Designing an antibody Fv against a Photobacterium aquae cytochrome P450

The target was a protein annotated as a cytochrome P450 from Photobacterium aquae, and the chain used may be only one domain of it.

Target sequence: MEPLMEKDVISAEQKLKASMIASDVALLDELLSDDLVFINYFGYRLTKQDDIEAHRSGLLSIESIVFSDLQIKPHGDCAMVYVNAEIKGQYDGVKANGCFAFTRLWQKLGQNLQVVSAHSTLLSKLP

Its site combined helical residues (Asp50, Glu53, Ser57), strand residues (including Asn40, Tyr44, Leu46 and Tyr91) and loop residues (including Phe42, Gly58, Leu59, Asp92 and Val94). All structures and changes in binding described here were predictions, not measurements.

The binder was an antibody Fv, with this starting sequence: VH: EVQLQQSGAELVRPGALVKLSCKASGFKIFLFPLHWVKQRPEQGLELIGWILLLLGILIYDPKFQDKASITADTSSNTAYLQLSSLTSEDTAVYYCARAMQGTLYYWGQGTTLTVSS VL: DIKMTQSPSSMSASLGESVTITCKASRDISKILSWYQQKPWKSPKTLIYYDGDLFDGVPSRFSGSGSGQDYSLTISSLESDDTATYYCLQANIEPSTFGSGTKLELK

Predicted structure:
Amino acid sequence: MEPLMEKDVISAEQKLKASMIASDVALLDELLSDDLVFINYFGYRLTKQDDIEAHRSGLLSIESIVFSDLQIKPHGDCAMVYVNAEIKGQYDGVKANGCFAFTRLWQKLGQNLQVVSAHSTLLSKLP
Amino acid sequence: EVQLQQSGAELVRPGALVKLSCKASGFKIFLFPLHWVKQRPEQGLELIGWILLLLGILIYDPKFQDKASITADTSSNTAYLQLSSLTSEDTAVYYCARAMQGTLYYWGQGTTLTVSS
Amino acid sequence: DIKMTQSPSSMSASLGESVTITCKASRDISKILSWYQQKPWKSPKTLIYYDGDLFDGVPSRFSGSGSGQDYSLTISSLESDDTATYYCLQANIEPSTFGSGTKLELK
Repeated sequence: MEPLMEKDVISAEQKLKASMIASDVALLDELLSDDLVFINYFGYRLTKQDDIEAHRSGLLSIESIVFSDLQIKPHGDCAMVYVNAEIKGQYDGVKANGCFAFTRLWQKLGQNLQVVSAHSTLLSKLP
Repeated sequence: EVQLQQSGAELVRPGALVKLSCKASGFKIFLFPLHWVKQRPEQGLELIGWILLLLGILIYDPKFQDKASITADTSSNTAYLQLSSLTSEDTAVYYCARAMQGTLYYWGQGTTLTVSS
Repeated sequence: DIKMTQSPSSMSASLGESVTITCKASRDISKILSWYQQKPWKSPKTLIYYDGDLFDGVPSRFSGSGSGQDYSLTISSLESDDTATYYCLQANIEPSTFGSGTKLELK
């Protein structure tokens, strides 16, 4: 298995950002592993289907995501991503703006590069 | 198919405490706002409050803040309304409802609570 | 708290007539208002949300309109199935508040 290239992870991170902003459930289905566990900043464990449902239902509406301090640490067919994200959006029409620290684990399996684990921590709320 | 199945009718004495349940099927309760609504006999609808677990939101109408406690259990996919210090004014039908942006789209069948000495 | 003044409290009308029920908010609620129908011994049923959008399965003889503080529900060509109590709900300003209800009876 060839090492996962940093450029591939950067491209995947941009696709993930775009899919979340567009609520592109087909692209999210492609980028998220069926085994995904995402621990959100309240400590809830979300599956891939939970994340897709939030987008598909229209509950989650993301206006913008701005990444900063992106670090990528490849480990064979996996990569750890550490990134800060300023997110402006709404959940059920309630503003949920904030700055978050994310850890994401990407795994390459064949041609697929997917998020298999994610964790977010709230750094600050924004108006 | 979205469904909200509420617990059965309750007959209780004044001063008691009761816990009403609302079991969701067809969706996970932590993703959606869930509301509780009170309706006294031959009277209108009153919002008690609502919960959205994913964002840690719990809102009560001030009239119910010392009367009602709204909780939910994600493992059983069930929401609860606890009512304390019961009086005859608490005799009512209680509804749970799944909402989106403040509109109550899916309603439970209601639970009749009777407070009688 | 937002007071919702619903009028009339009750009304009678004949089959085929058109009726209008009003809700007035004590402050601007920016069209974040919904309408519900409740028949005796049954849960309320969603009719209309926001700017007059009909919930799935609601007949087109139901319509909603309004802005700011003043909102109305119109039922055209009344049918016997329309005998019910109707409620508005504002959800723009917490706590959300229901109108007091309008009981509609057919003559």

Numbering runs sequentially along each chain, without an antibody scheme. Binder residues carry the label VH or VL, and unlabelled residues belong to the target. At the start, CDR-H1 lay against the helical residues, CDR-H2 against Tyr44 and Tyr91, and CDR-H3 against the loops around Leu59 and Asp92. Each design was made from the baseline, the best design up to that point, and compared with it.

The first design combined VH Pro33Ala, Leu55Phe and Ile57Leu. Predicted affinity fell sharply. VH Pro33 in CDR-H1 had rested on Asp92, while in CDR-H2, VH Leu55 had leaned on Tyr91 and VH Ile57 had grazed Val94. The variant could not be placed reliably on the target, so its contacts were unknown. Losing proline's rigidity or crowding Tyr91 with a second ring might have been responsible, but neither was tested alone.

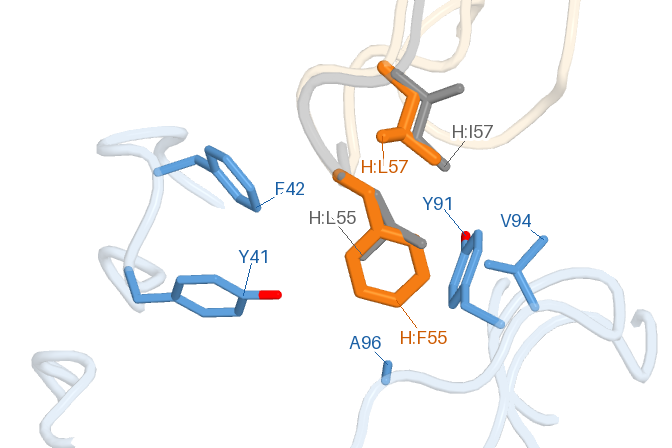
VH Leu55Phe and Ile57Leu laid onto the baseline pose near Phe42, Tyr91 and Val94, with old side chains gray, new ones orange and target residues blue. Each close-up shows one of several predicted models, with close polar atoms joined by dashes; the text follows the consensus of the predictions, so the two can differ.

VH Leu53Tyr, Leu54Gln and Gln101Tyr came next, and together they scored far below the baseline. VH Leu53 had contacted Tyr44 and made a backbone hydrogen bond to it, VH Leu54 had lain against Tyr91, and VH Gln101 had met Asp92 and Gly93, with a backbone bond to the former. Again no dependable binding orientation emerged. The tyrosines may have been too bulky, or glutamine too polar to replace a leucine beside an aromatic ring.

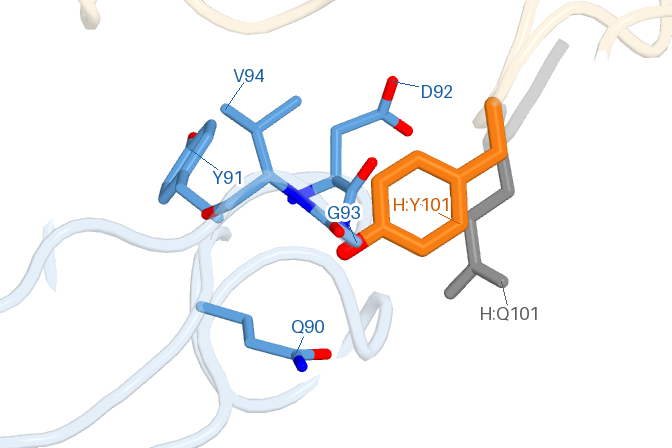
VH Gln101Tyr laid onto the baseline pose beside Tyr91, Asp92 and Gly93.

The combination of VH Leu55Met, Met100Ser and Gln101Ser was predicted to be very damaging. VH Met100 in CDR-H3 had covered Gly58 and Leu59, next to the contact of VH Gln101 with Asp92. Two short serines would offer those loops much less surface, and a flexible methionine might fit Tyr91 less snugly than VH Leu55 had. These remained guesses, because the modelled complex was too uncertain to read.

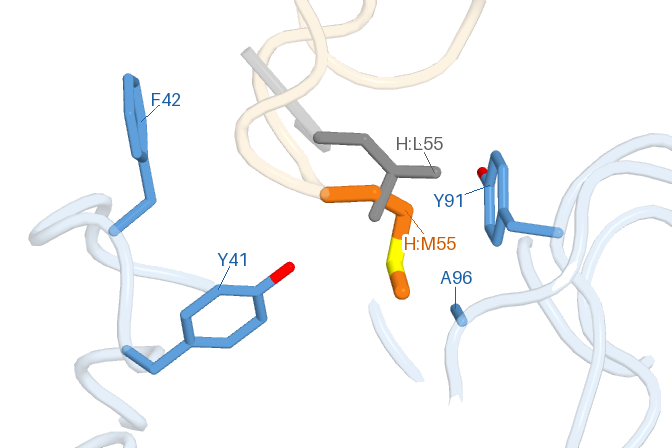
VH Leu55Met near Tyr41, Phe42, Tyr91 and Ala96.

With the single mutation VH Gly56Arg, in CDR-H2, predicted affinity rose. Glycine had only brushed Phe42, whereas arginine lay against that residue and hydrogen-bonded to its backbone. Arginine probably suited the spot because its long stem can cover a hydrophobic side chain while its tip donates hydrogen bonds. This design became the baseline.

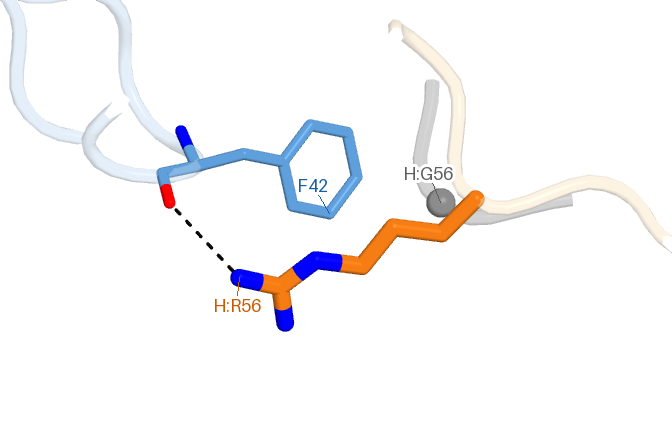
VH Gly56Arg beside Phe42.

VL Glu94Tyr, in CDR-L3, was predicted to be tolerated, scoring about level with the baseline. Neither glutamate nor tyrosine made lasting contact with the target, which probably explains why exchanging a charge for a ring mattered so little. The baseline was unchanged.

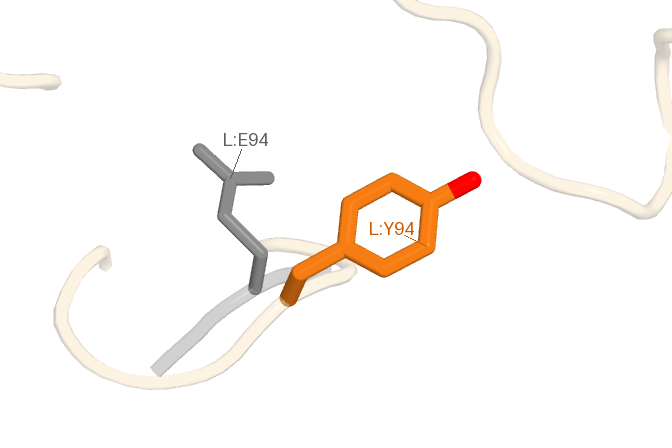
VL Glu94Tyr, with no target residue close enough to be drawn.

Predicted affinity decreased with VH Phe32Leu. In the baseline this CDR-H1 ring spanned Glu53, Ser57 and Leu59, but leucine reached only Leu59. VH Leu31 also lost Glu53, and VH Met100 lost Gly58. There were gains elsewhere, as VH Leu53 settled against Tyr44 and VH Leu54 acquired a contact with Leu46 and a backbone bond to Asn40, but they evidently did not compensate. The breadth of the ring seemed to matter for bridging helix and loop, and the phenylalanine stayed.

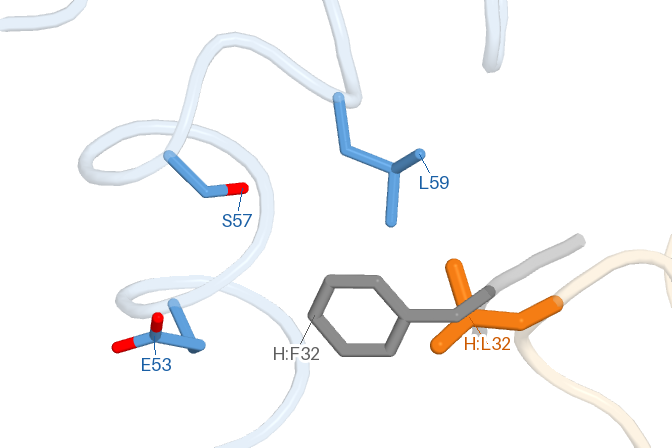
VH Phe32Leu beside Glu53, Ser57 and Leu59.

VH Leu52Ala produced a large fall in predicted affinity. This CDR-H2 leucine had pressed against Tyr91, and alanine kept no persistent contact with the target. The Fv shifted its position, and VH Met100 came away from Gly58. Since one truncation disturbed the whole arrangement, the leucine probably helped to seat the antibody on Tyr91.

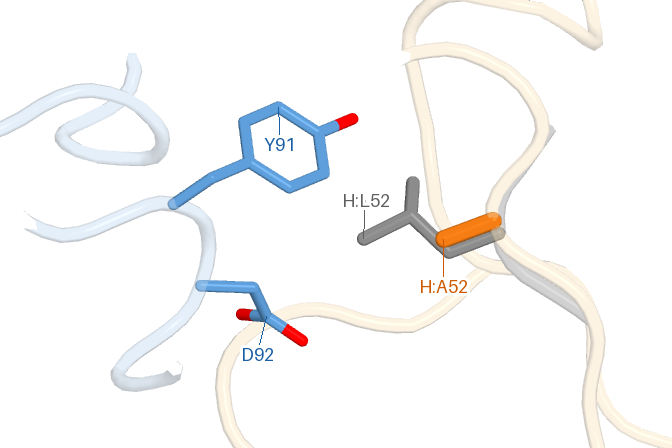
VH Leu52Ala near Tyr91 and Asp92.

The next design carried VH Leu53Ala, VH Met100Lys and VL Glu94Tyr, and it scored above the baseline. VH Ala53 kept the backbone bond to Tyr44, which needs no long side chain. VH Met100 had been touching Ser57, Gly58 and Leu59; lysine still lay along Gly58 and Leu59 and now hydrogen-bonded to the backbone of Ser57. It thus offered a methionine-like stem with a donor at the end. VL Tyr94 again stayed clear of the target. The new bond was a plausible source of the gain, although the VH mutations were never separated. All three were carried forward.

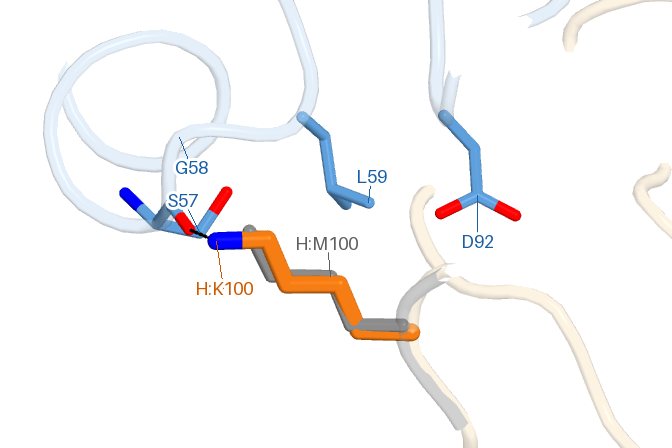
VH Met100Lys among Ser57, Gly58, Leu59 and Asp92.

VH Gln101Leu, together with VL Ser30Glu and VL Ile93Thr, was predicted to be advantageous. Like the glutamine before it, VH Leu101 lay against Asp92 and made a backbone bond to it, so the side-chain amide appeared dispensable. The VL positions, in CDR-L1 and CDR-L3, had no regular target contact before or after. The contacts therefore did not explain the gain. This design became the new baseline, with all three mutations.

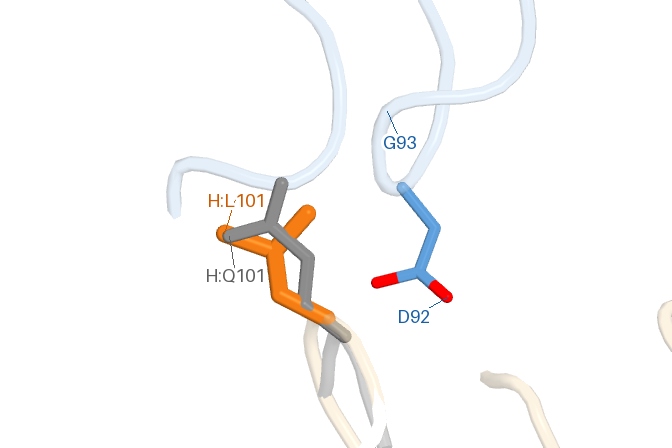
VH Gln101Leu beside Asp92 and Gly93.

When VH Leu52Thr, Ala53Val and Arg56His were combined, predicted affinity fell. VH Thr52 only skimmed Tyr91, where leucine had made firm contact. VH Val53 kept the backbone bond to Tyr44 and also nestled against that residue. VH His56 touched Phe42 and Tyr44 and hydrogen-bonded to Tyr44, but gave up arginine's bond to the Phe42 backbone. VH Lys100 lost Gly58 as well. The added contacts at Tyr44 apparently could not offset these losses, a reading consistent with the earlier single mutations at VH positions 52 and 56.

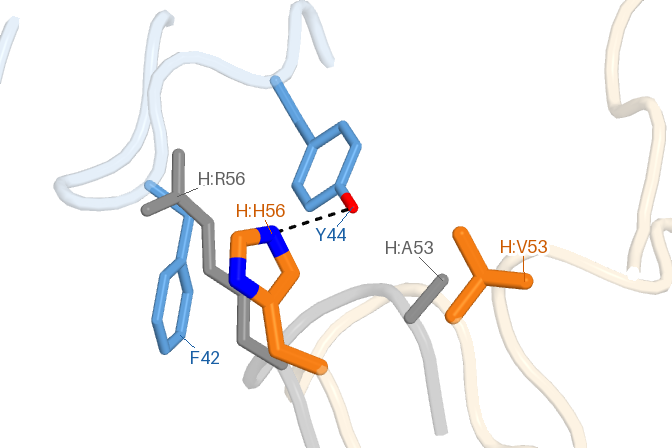
VH Arg56His and Ala53Val beside Phe42 and Tyr44.

A design with VH Phe30Asp, Pro33Tyr and Leu55Ser scored far below the baseline. VH Phe30 had been lying on Tyr44 and Leu46, VH Pro33 on Leu59 and Asp92, and VH Leu55 on Tyr91. No trustworthy placement was found for the variant. Aspartate and serine would be poor partners for those largely hydrophobic surfaces, and tyrosine might not fit the space of a proline, but the blame could not be divided.

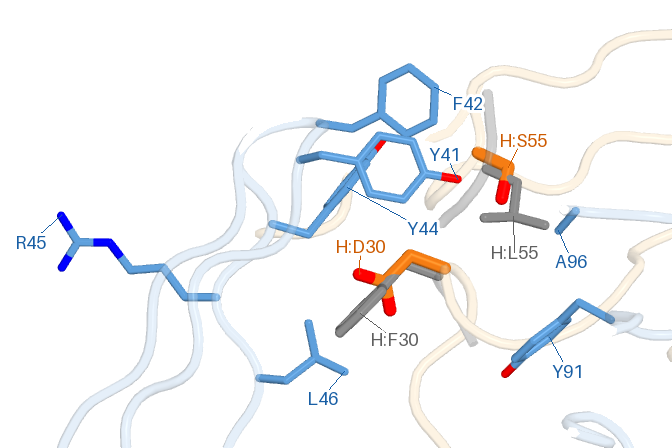
VH Leu55Ser and Phe30Asp laid onto the baseline pose near Tyr44, Leu46 and Tyr91.

VL Gly52Ser left predicted affinity essentially unchanged. This CDR-L2 position did not engage the target as glycine or as serine, so the added hydroxyl had no evident partner there. The mutation was not kept.

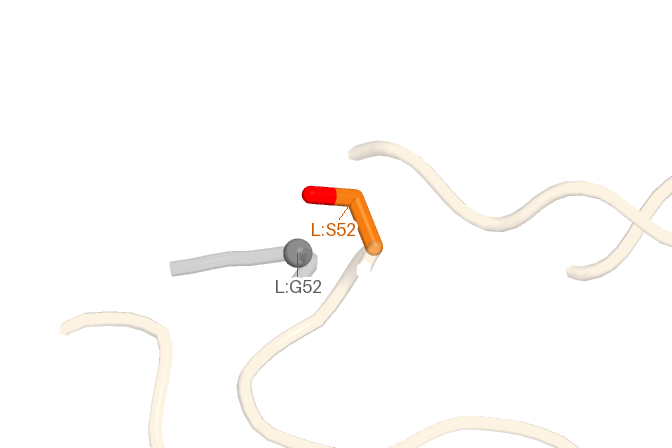
VL Gly52Ser, with no target residue near enough to be shown.

VH Leu31Val, Leu54Ala and Arg56Gln together brought a steep decrease in predicted affinity. VH Val31 preserved leucine's contact with Asp50 and its backbone bond to Tyr91, and also touched the target's Ala54. VH Ala54 still met Tyr91 but lost the Leu46 contact and Asn40 backbone bond that leucine had made in this baseline. VH Gln56 rested on Phe42 and Tyr44 without arginine's hydrogen bond, and VH Ala53 lost its backbone bond to Tyr44. The likeliest explanation was a general loosening of CDR-H2 from the strands, suggesting that even backbone bonds depend on the side chains around them.

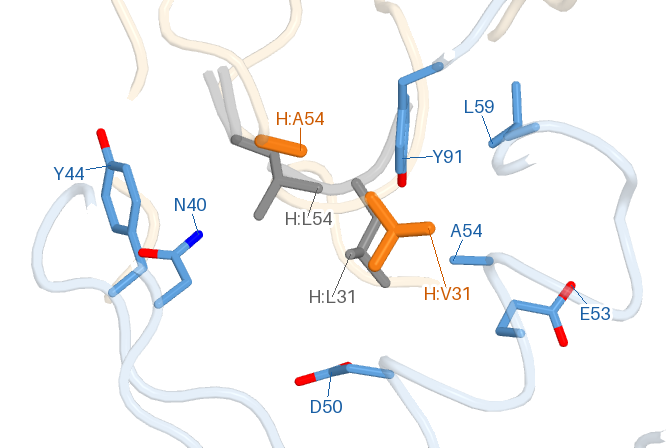
VH Leu31Val and Leu54Ala among the target's Asn40, Tyr44, Asp50, Ala54 and Tyr91.

The set VH Pro33Tyr, Leu52Asn and Lys100Arg was predicted to be severely damaging. It altered the proline on Leu59 and Asp92, the leucine on Tyr91 and the lysine bonded to Ser57, and the resulting complex could not be modelled with confidence. Polar asparagine was probably a poor substitute at VH position 52, where alanine alone had already been costly. The merit of arginine at VH position 100 could not be judged in this company.

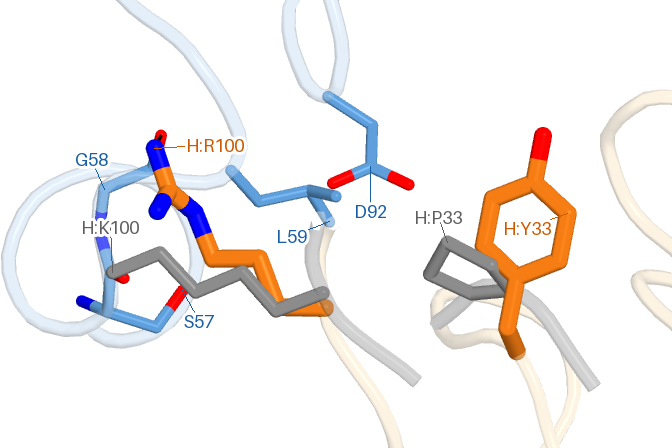
VH Lys100Arg and Pro33Tyr near Ser57, Gly58, Leu59 and Asp92.

The best design overall was the baseline carrying VH Leu53Ala, Gly56Arg, Met100Lys and Gln101Leu, with VL Ser30Glu, Ile93Thr and Glu94Tyr. Its predicted affinity was far above that of the start, and its interface was modelled with confidence.

Final sequence: VH: EVQLQQSGAELVRPGALVKLSCKASGFKIFLFPLHWVKQRPEQGLELIGWILALLRILIYDPKFQDKASITADTSSNTAYLQLSSLTSEDTAVYYCARAKLGTLYYWGQGTTLTVSS VL: DIKMTQSPSSMSASLGESVTITCKASRDIEKILSWYQQKPWKSPKTLIYYDGDLFDGVPSRFSGSGSGQDYSLTISSLESDDTATYYCLQANTYPSTFGSGTKLELK

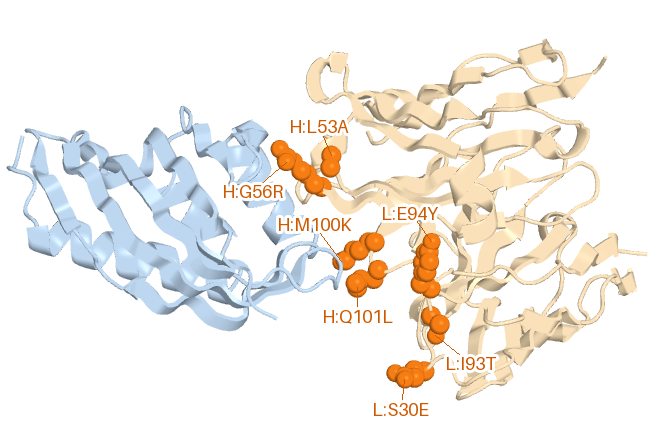
The whole final complex, with the target pale blue, the binder pale orange and side chains that differ from the start as orange spheres.

The predictions favored a hydrophobic VH surface edged by long, basic side chains. Tyr91 lay at its center, met by VH Leu52, Leu54 and Leu55 and by a backbone bond from VH Leu31. Single mutations supported leucine at VH position 52, a broad aromatic ring at VH position 32 across Glu53, Ser57 and Leu59, and arginine at VH position 56 reaching the Phe42 backbone. Lysine at VH position 100, bonded to the Ser57 backbone, was favored only as part of a combination, as were VH Ala53 and Leu101, which preserved backbone bonds to Tyr44 and Asp92. VH Phe30 on Tyr44 and Leu46 belonged to the same hydrophobic surface, and the salt bridge from VH Lys28 to Asp50 persisted but was never tested.

The predictions argued against shrinking VH Phe32 or Leu52 and, less directly, against small or polar replacements for the other hydrophobic contacts. Every design that changed VH Pro33 or Leu55 scored far lower, though always with other mutations present. VL made no sustained contact, and its mutations tested alone made little predicted difference.